# Binding a TetR-type domain, one side chain at a time

A proline near the start of a short helix sits at the center of this site, with a tyrosine one turn along and charged residues around the rim. The target is an HTH tetR-type domain-containing protein, and the binder is a helical minibinder of 63 residues. All structures and binding outcomes here are computational estimates, and none has been measured.

Target sequence: MDVRTQMLEAAEALLDASPDRDIATRAVCEAVGVGAPMLYRLFGDKNGLLSAVVDYGFERYLSTKRAAEPSADPVTDLRTGWDTHVAFARAHPAVYRLMFSPSFSAVPNAAAEAMGLLREVLVRCAEAGRLRVDPDTAAQVIMATNIGVALNLVTQSETYTDPELSHRVRDAVHASLLTEAPSPAQHDGAASVLQLAARLRADQPEALTPAETALLLEWLDKLAR

Starting binder: GSRYRGLTREEYLAEEFALIEEFTDDQLEHFRKRLLEFGPDFNFAEDLDPYEEMVEEIRRRRQ

Modelled complex:
């Protein structure tokens, strides 16, 4: 493991151990056995170190999400993704707080990638006829509520003591966004409209020109509102 | 454990000097400014003096 990664892991450990969730850059240097010149070269200053800790946290989080193979059931994949997010927050509480702090200079690409990966799972849910709202709306609902649960579990553990809290919120949110598995005769009108739209976006039908497909999608989007 | 990774203080400071010696003039000035701002957070007084001396020596050589 290189010095840069050693310093990032030392910084995370010190943040987790700190009562006020703060660190001295001297303590990070001492833990690794380096001096001020190495800190400067790698990170510039304390803010650069903390930004790099956040970037490292996002890379570890996204690495797990990218490594997940799609299963045959995209609804199960949503549940797994929710639980993986919460597990990460529990394993890395101080870094998780920094990753989702409103005042911190976030890494826009990493946040956008996380939303994109979630949206891909939701598109598969729509293709299966299981989604009641468009994938972008569903992604926002899931991410907002998942972050809210994870932050409260990490920062207010004395108030949020229910060991099943995350699963209860997950199940309530999923119940609001998903339908039952479709019957052979497709009886949910909104889910059927979204299913057709998702399938048209995935695969241009041979029977239609691109212009005809675009117009049909416009109409389907209006009907789904 | 070992503050100097098993090196003597002289060996440790020699490695630090070699690292600072690679800084550009802009990096050297930024580093010097960060040392002044980092003081209480960064080093004991005995650790700051060697870095300030190294910076001064390198700047002198580059003039």
């Amino acid at each position: 493991m290189d010095v840069r990664t050693q310093m990032l892991e030392a910084a995370e450990a010190l943040l987790d151990a700190s009562p006020d969730r703060d660190i001295a850059t001297r303590a990070v240097c001492e833990a690794v056995g380096v001096g001020a010149p190495m800190l400067y070269r790698l990170f510039g200053d304390k803010n650069g170190l903390l930004s790099a800790v956040v970037d490292y946290g996002f890379e570890r989080y996204l690495s797990t999400k990218r490594a997940a193979e799609p299963s045959a059931d995209p609804v199960t994949d949503l549940r797994t993704g929710w639980d993986t997010h919460v597990a990460f927050a529990r394993a890395h509480p101080a870094v998780y707080r920094l990753m989702f702090s409103p005042s911190f200079s976030a890494v826009p690409n990493a946040a956008a990638e996380a939303m994109g990966l979630l949206r891909e799972v939701l598109v598969r849910c729509a293709e299966a006829g299981r989604l009641r709202v468009d994938p972008d709306t569903a992604a926002q609902v899931i991410m907002a509520t998942n972050i809210g649960v994870a932050l409260n579990l990490v920062t207010q553990s004395e108030t949020y003591t229910d060991p099943e809290l995350s699963h209860r919120v997950r199940d309530a949110v999923h119940a609001s966004l998903l339908t039952e598995a479709p019957s052979p005769a497709q009886h949910d009108g909104a889910a059927s409209v979204l299913q057709l739209a998702a399938r048209l976006r995935a695969d241009q039908p041979e029977a239609l020109t691109p212009a005809e497909t675009a117009l049909l999608l416009e109409w389907l989007d209006k009907l789904a509102r | 454990g070992s503050r100097y990774r098993g090196l003597t203080r002289e060996e440790y400071l020699a490695e630090e000097f070699a690292l600072i010696e690679e800084f550009t003039d802009d990096q050297l000035e930024h580093f010097r400014k960060r040392l002044l701002e980092f003081g209480p957070d960064f080093n004991f007084a005995e650790d700051l003096d060697p870095y300030e001396e190294m910076v001064e020596e390198i700047r002198r050589r580059r003039q």

Each variant makes one change to the baseline, meaning the best design so far, and is compared with it.

## 1. N43W

The binder's N43 lies in a loop and only grazes target R26 and A36. With tryptophan here, is binding stronger or weaker?

Prediction: Weaker, so the starting design remains the baseline. The variant cannot be placed reliably on the target, leaving its contacts unknown. The large indole ring may need more room than this loop offers.

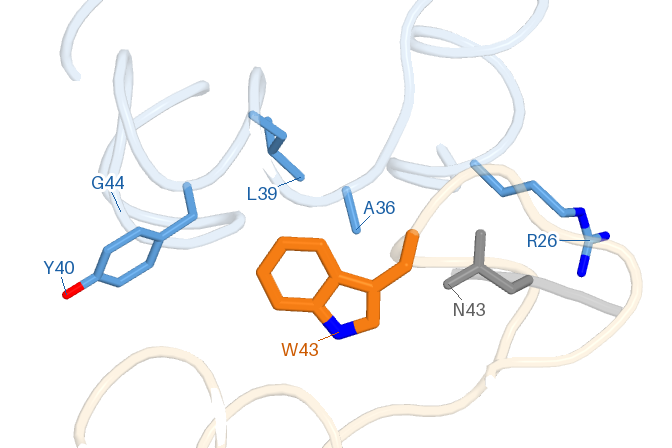
N43W laid onto the earlier pose, with the old side chain gray, the new one orange, and target R26, A36, L39, Y40 and G44 blue. Here and below, any dashes link polar atoms that lie close in one sampled model; some don't hold up in repeat predictions, and the text doesn't count them.

## 2. F23L

F23, in the loop after the binder's first helix, rests against target P37, Y40 and R41. Is leucine positive, negative or null for affinity?

Prediction: Negative, most likely, and F23 stays. No dependable bound structure emerges. Leucine is still hydrophobic, but it probably cannot cover the proline and tyrosine as a broad, flat ring does.

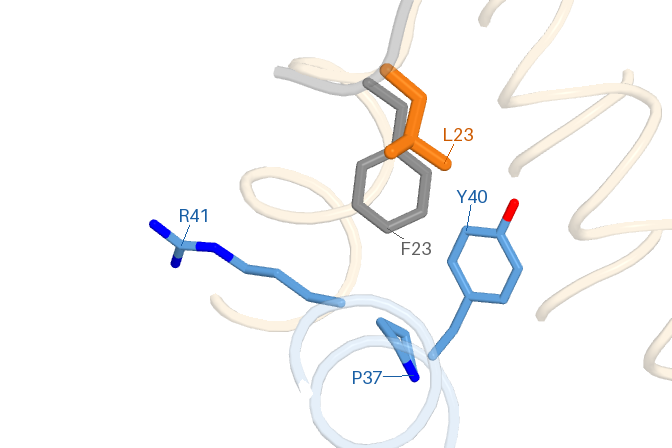
F23L beside target P37, Y40 and R41.

## 3. R34L

On the binder's second helix, R34 lies against target Y40 and D45 and forms a salt bridge with the latter. Is the leucine variant worse at binding than the baseline?

Prediction: No, it's far better, and R34L is carried forward. Leucine touches both target residues without the salt bridge. Elsewhere, binder D41 loses its hydrogen bonds to target T25, and binder F42 loses contact with target A36. These losses do not explain the gain, but a compact nonpolar side chain may settle beside the tyrosine more easily than a flexible, charged one.

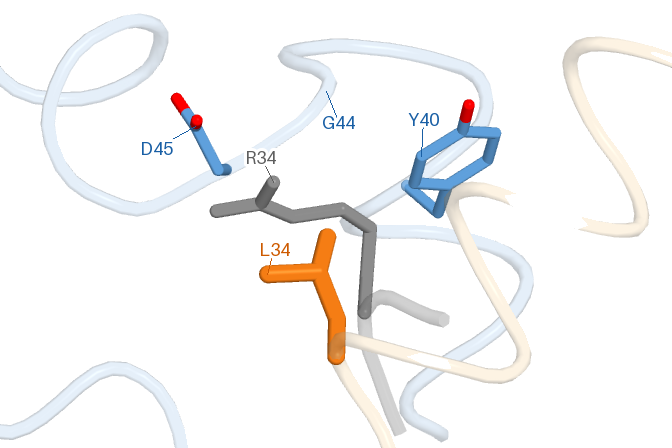
R34L with target Y40, G44 and D45.

## 4. E16N

E16, on the binder's first helix, touches target P37. Does the shorter, neutral asparagine make binding stronger or weaker?

Prediction: Stronger, and E16N joins the baseline. N16 still meets the proline, while binder R5 gains contact with target V32 and V34, and binder Y12 with V34. Removing some length and a charge may let the binder sit closer to this uncharged stretch.

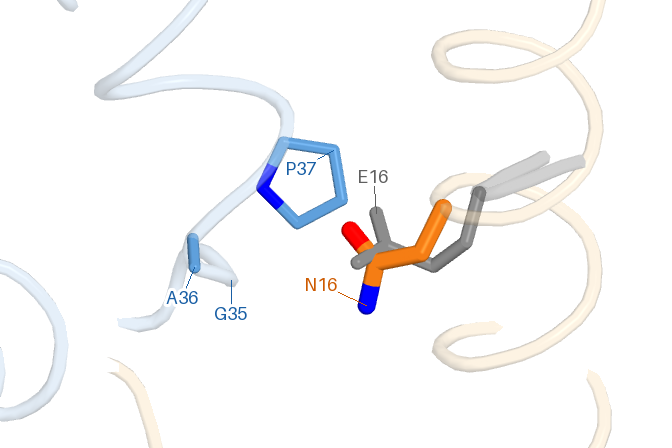
E16N near target G35, A36 and P37.

## 5. P40E

The backbone of P40, in the loop after the binder's second helix, forms a hydrogen bond with target R26. How does glutamate rate for affinity: positive, negative or null?

Prediction: Strongly negative, most likely, so P40 is retained. Glutamate finds no lasting contact, the binder shifts, and its D41 loses its hold on target A24 and T25. Proline restricts backbone motion, which probably keeps this loop shaped to meet the target.

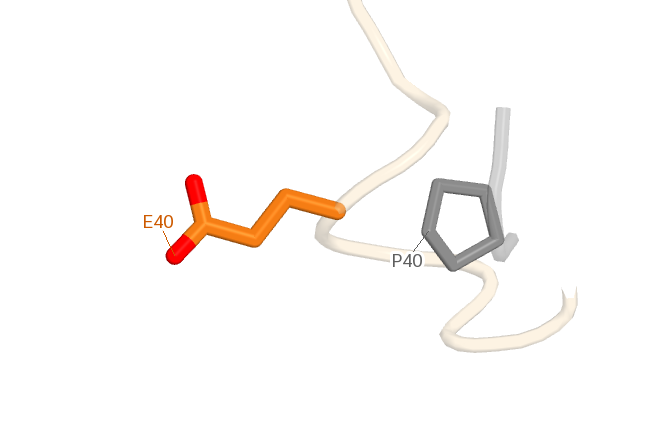
P40E, with the old binder laid onto the new pose.

## 6. N16F

The binder's N16 sits against target P37. Does a variant with phenylalanine at this first-helix position bind worse than the baseline?

Prediction: Yes, far worse, and N16 stays. The model finds no convincing way to dock it. Aromatic rings often pair well with proline, but this spot seems too tight for one, in keeping with the advantage of asparagine over glutamate.

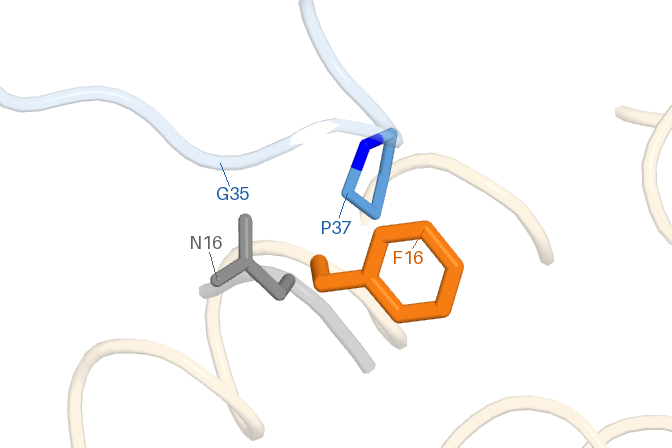
N16F laid onto the earlier pose, beside target G35 and P37.

## 7. D41A

The binder's loop residue D41 touches target A24 and T25 and pairs backbone to backbone with R26. Its hydrogen bonds to T25 vary between models but appear in this baseline. Is binding stronger or weaker with alanine?

Prediction: Much weaker, so D41 remains. Alanine makes no stable contact, binder Y12 parts from target G35, and binder Y51 loses a hydrogen bond to the backbone of target A36. Aspartate is well suited to the exposed backbone NH groups at the start of a helix, where T25 sits, and may anchor the loop there.

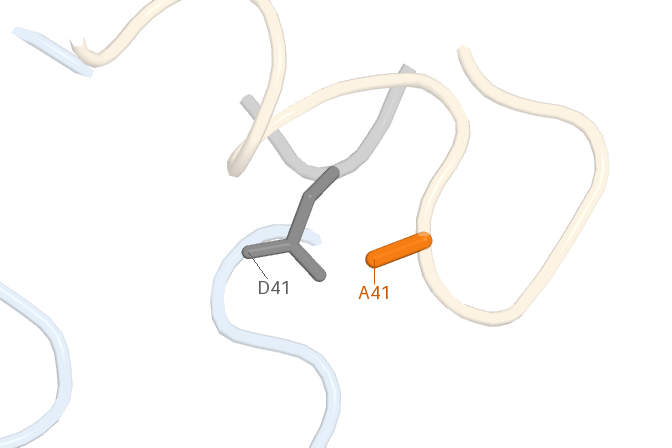
D41A, with the old binder superimposed on the new pose.

## 8. F31K

F31 extends from the binder's second helix to target A36, P37 and Y40. Is lysine positive, negative or null for affinity?

Prediction: Negative, most likely by a wide margin, and the change is dropped. The bound arrangement becomes uncertain. Lysine would remove the ring and bring a charge into a largely nonpolar patch, probably with little to repay the cost of shedding water.

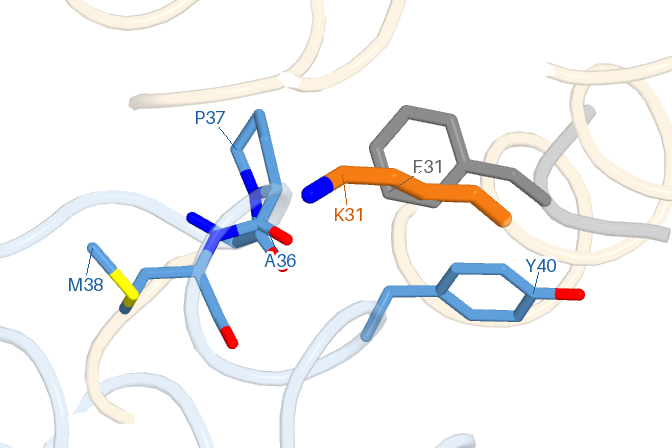
F31K laid onto the earlier pose, with target A36, P37, M38 and Y40.

## 9. N43A

In the current baseline, the binder's loop residue N43 forms a hydrogen bond to target R26 through its backbone. Is the alanine variant worse at binding?

Prediction: No, it's better, and N43A is kept. Alanine only brushes target R26 and A36. Binder H30 gains contact with target D45, binder D41 trades its side-chain hydrogen bonds to target T25 for a backbone pairing, and binder Y12 loses contact with target V34. Given the tryptophan result, a small side chain seems to help this loop settle.

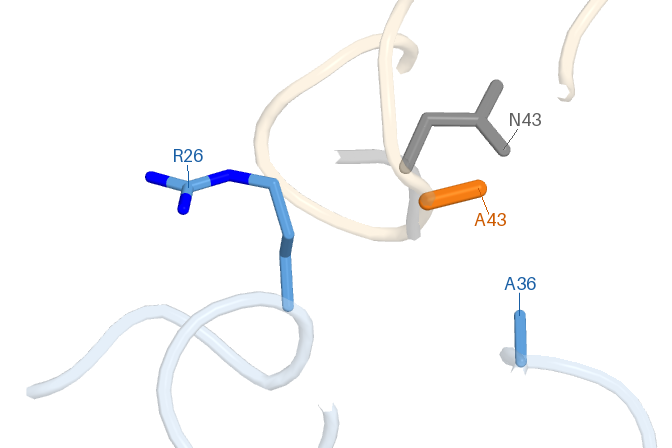
N43A next to target R26 and A36.

## 10. L19F

L19, on the binder's first helix, nestles against target P37, M38 and R41. Which word fits binding with phenylalanine here: stronger or weaker?

Prediction: Weaker, by a lot, so L19 stays. There is no trustworthy pose to inspect. Both residues are hydrophobic, which suggests that the problem is shape, with a rigid ring fitting poorly where branched leucine sits.

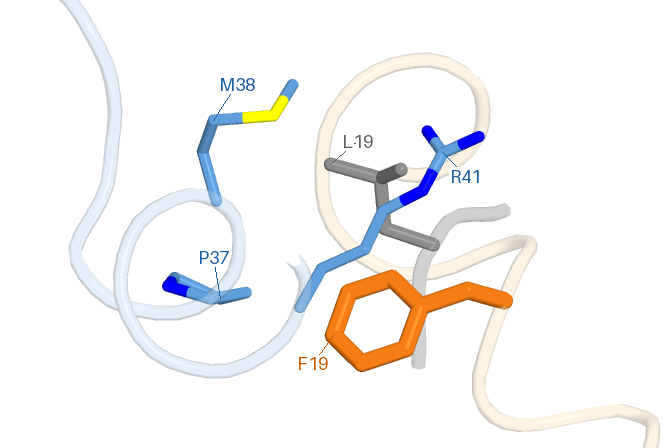
L19F among target P37, M38 and R41.

## 11. F23H

The binder's loop residue F23 now contacts target P37 and Y40. Does histidine rate as positive, negative or null for affinity?

Prediction: Sharply negative, most likely, and the baseline stands. The variant's position on the target is unresolved. Histidine offers a flat ring but is smaller and more polar. Since leucine also falls short, the site appears to favor a side chain that is both aromatic and nonpolar.

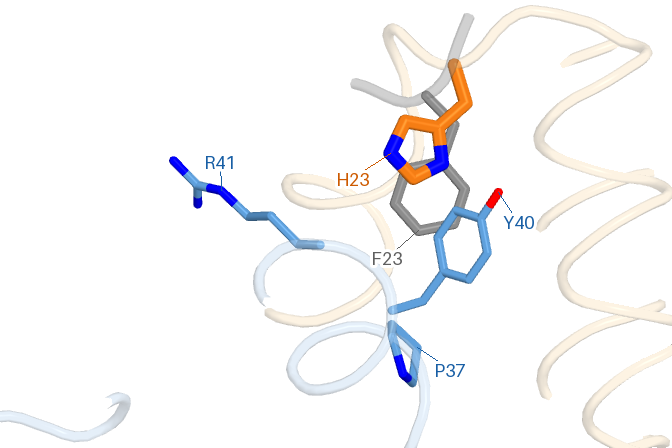
F23H laid onto the earlier pose, near target P37, Y40 and R41.

## 12. H30A

H30, on the binder's second helix, forms a hydrogen bond with target Y40 and leans on both Y40 and D45. Does the alanine variant bind worse than the baseline?

Prediction: Yes, worse, so H30 is retained. Alanine still touches the tyrosine but gives up the hydrogen bond and the D45 contact. Those losses probably outweigh a backbone hydrogen bond gained from binder D41 to target T25.

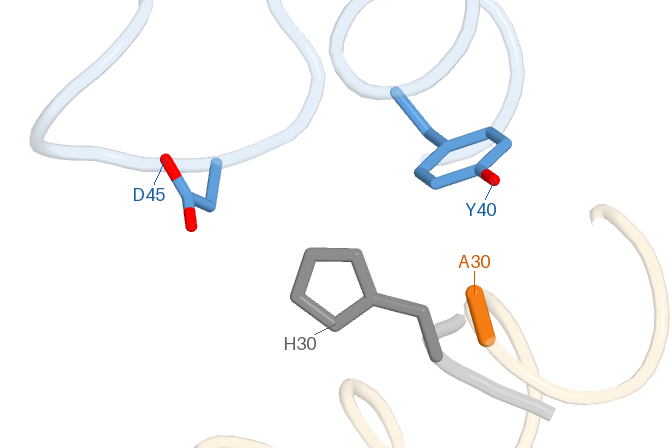
H30A with target Y40 and D45.

## 13. F31S

The ring of F31, on the binder's second helix, spans target A36, P37 and Y40. Is binding stronger or weaker with a small serine instead?

Prediction: Far weaker, and F31 stays. Modelling yields no reliable complex. Serine is uncharged yet fares badly, as lysine does, so the likely common cause is loss of the ring's broad nonpolar surface.

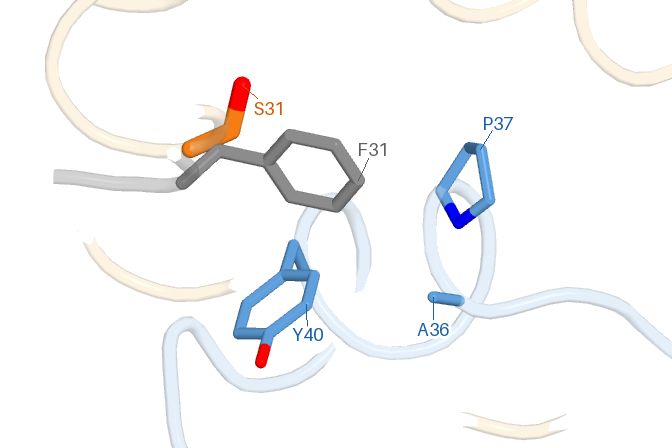
F31S facing target A36, P37 and Y40.

## 14. R3D

R3, in the binder's opening loop, makes only glancing contact with target E30, G33 and V34. Is reversing its charge with aspartate positive, negative or null for affinity?

Prediction: Strongly negative, most likely, so the change is set aside. Aspartate has no persistent contact, the pose moves, and binder H30 separates from target D45. Repulsion from target E30 is a plausible cause, since charges act beyond touching distance.

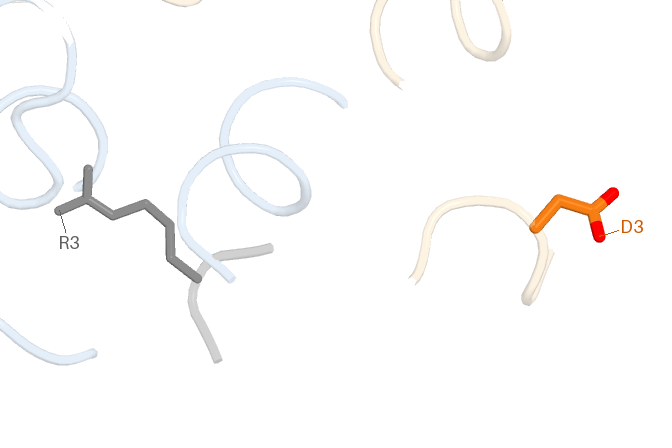
R3D, with the old binder overlaid on the new pose.

## 15. R3K

Lysine preserves the positive charge of binder R3, which skims target E30, G33 and V34. Is this variant worse at binding than the baseline?

Prediction: No, they're comparable, and the baseline keeps R3. Lysine forms no consistent contact with the target, suggesting that arginine's light contacts contribute little.

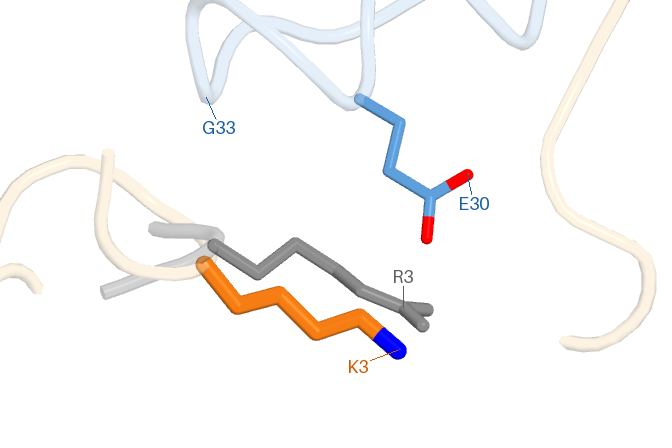
R3K near target E30 and G33.

## 16. R3I

Isoleucine removes the charge of binder R3, at the fringe of target E30, G33 and V34. Is binding stronger or weaker?

Prediction: Neither; it is about equal, and R3 stays. Isoleucine does not hold on to the target, and binder H30 loses contact with target D45 at no evident cost. A positive charge therefore seems unnecessary here, and aspartate's penalty more likely comes from adding a negative one.

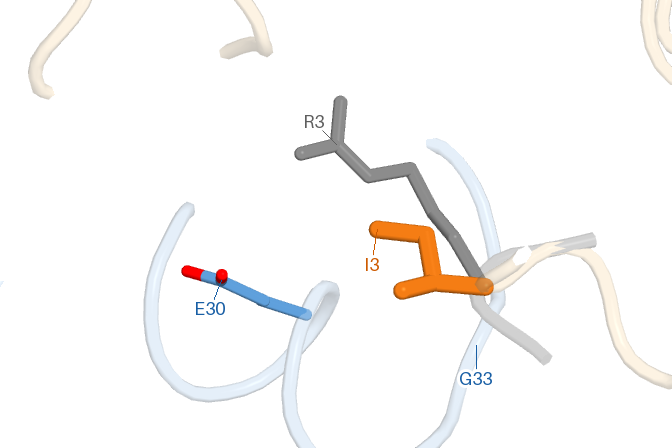
R3I near target E30 and G33.

## The resulting design

The best design overall carries R34L, E16N and N43A. It is predicted to bind far better than the starting design, and its interface is modelled with confidence.

Final binder: GSRYRGLTREEYLAENFALIEEFTDDQLEHFRKLLLEFGPDFAFAEDLDPYEEMVEEIRRRRQ

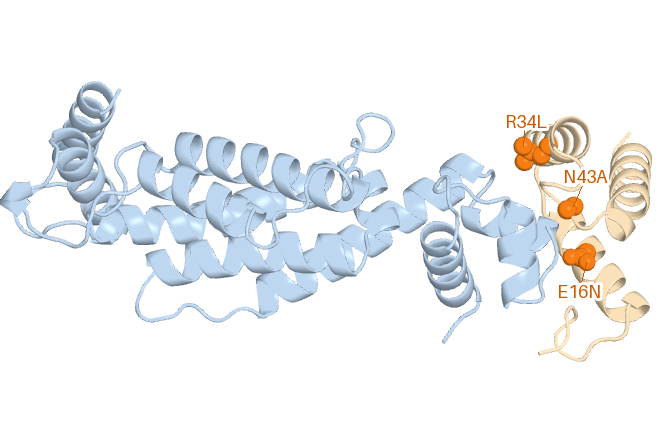
The whole final complex, with the target pale blue, the binder pale orange, and side chains that differ from the start as orange spheres.

## What does this target want from a binder?

The predictions favor a closely fitted, mostly nonpolar surface around target P37 and Y40. On the binder, that means phenylalanine at positions 23 and 31 and leucine at 19 and 34, even though L34 gives up a salt bridge. Compact, neutral N16 suits the spot beside the proline, and H30 supplies a hydrogen bond to the tyrosine.

They also favor a binder loop whose backbone meets target T25 and R26, with rigid proline at 40, aspartate at 41 and small alanine at 43. Binder R5, Y12, I20, Q27, F42, F44 and Y51 complete the modelled interface, though no variant tests them.

Predicted affinity suffers with bulky rings at binder positions 16, 19 or 43, with polar replacements at 23 or 31, and with trimmed side chains at 23, 30 or 41. Position 3 accepts arginine, lysine or isoleucine, but the predictions argue against an acidic residue there, close to target E30.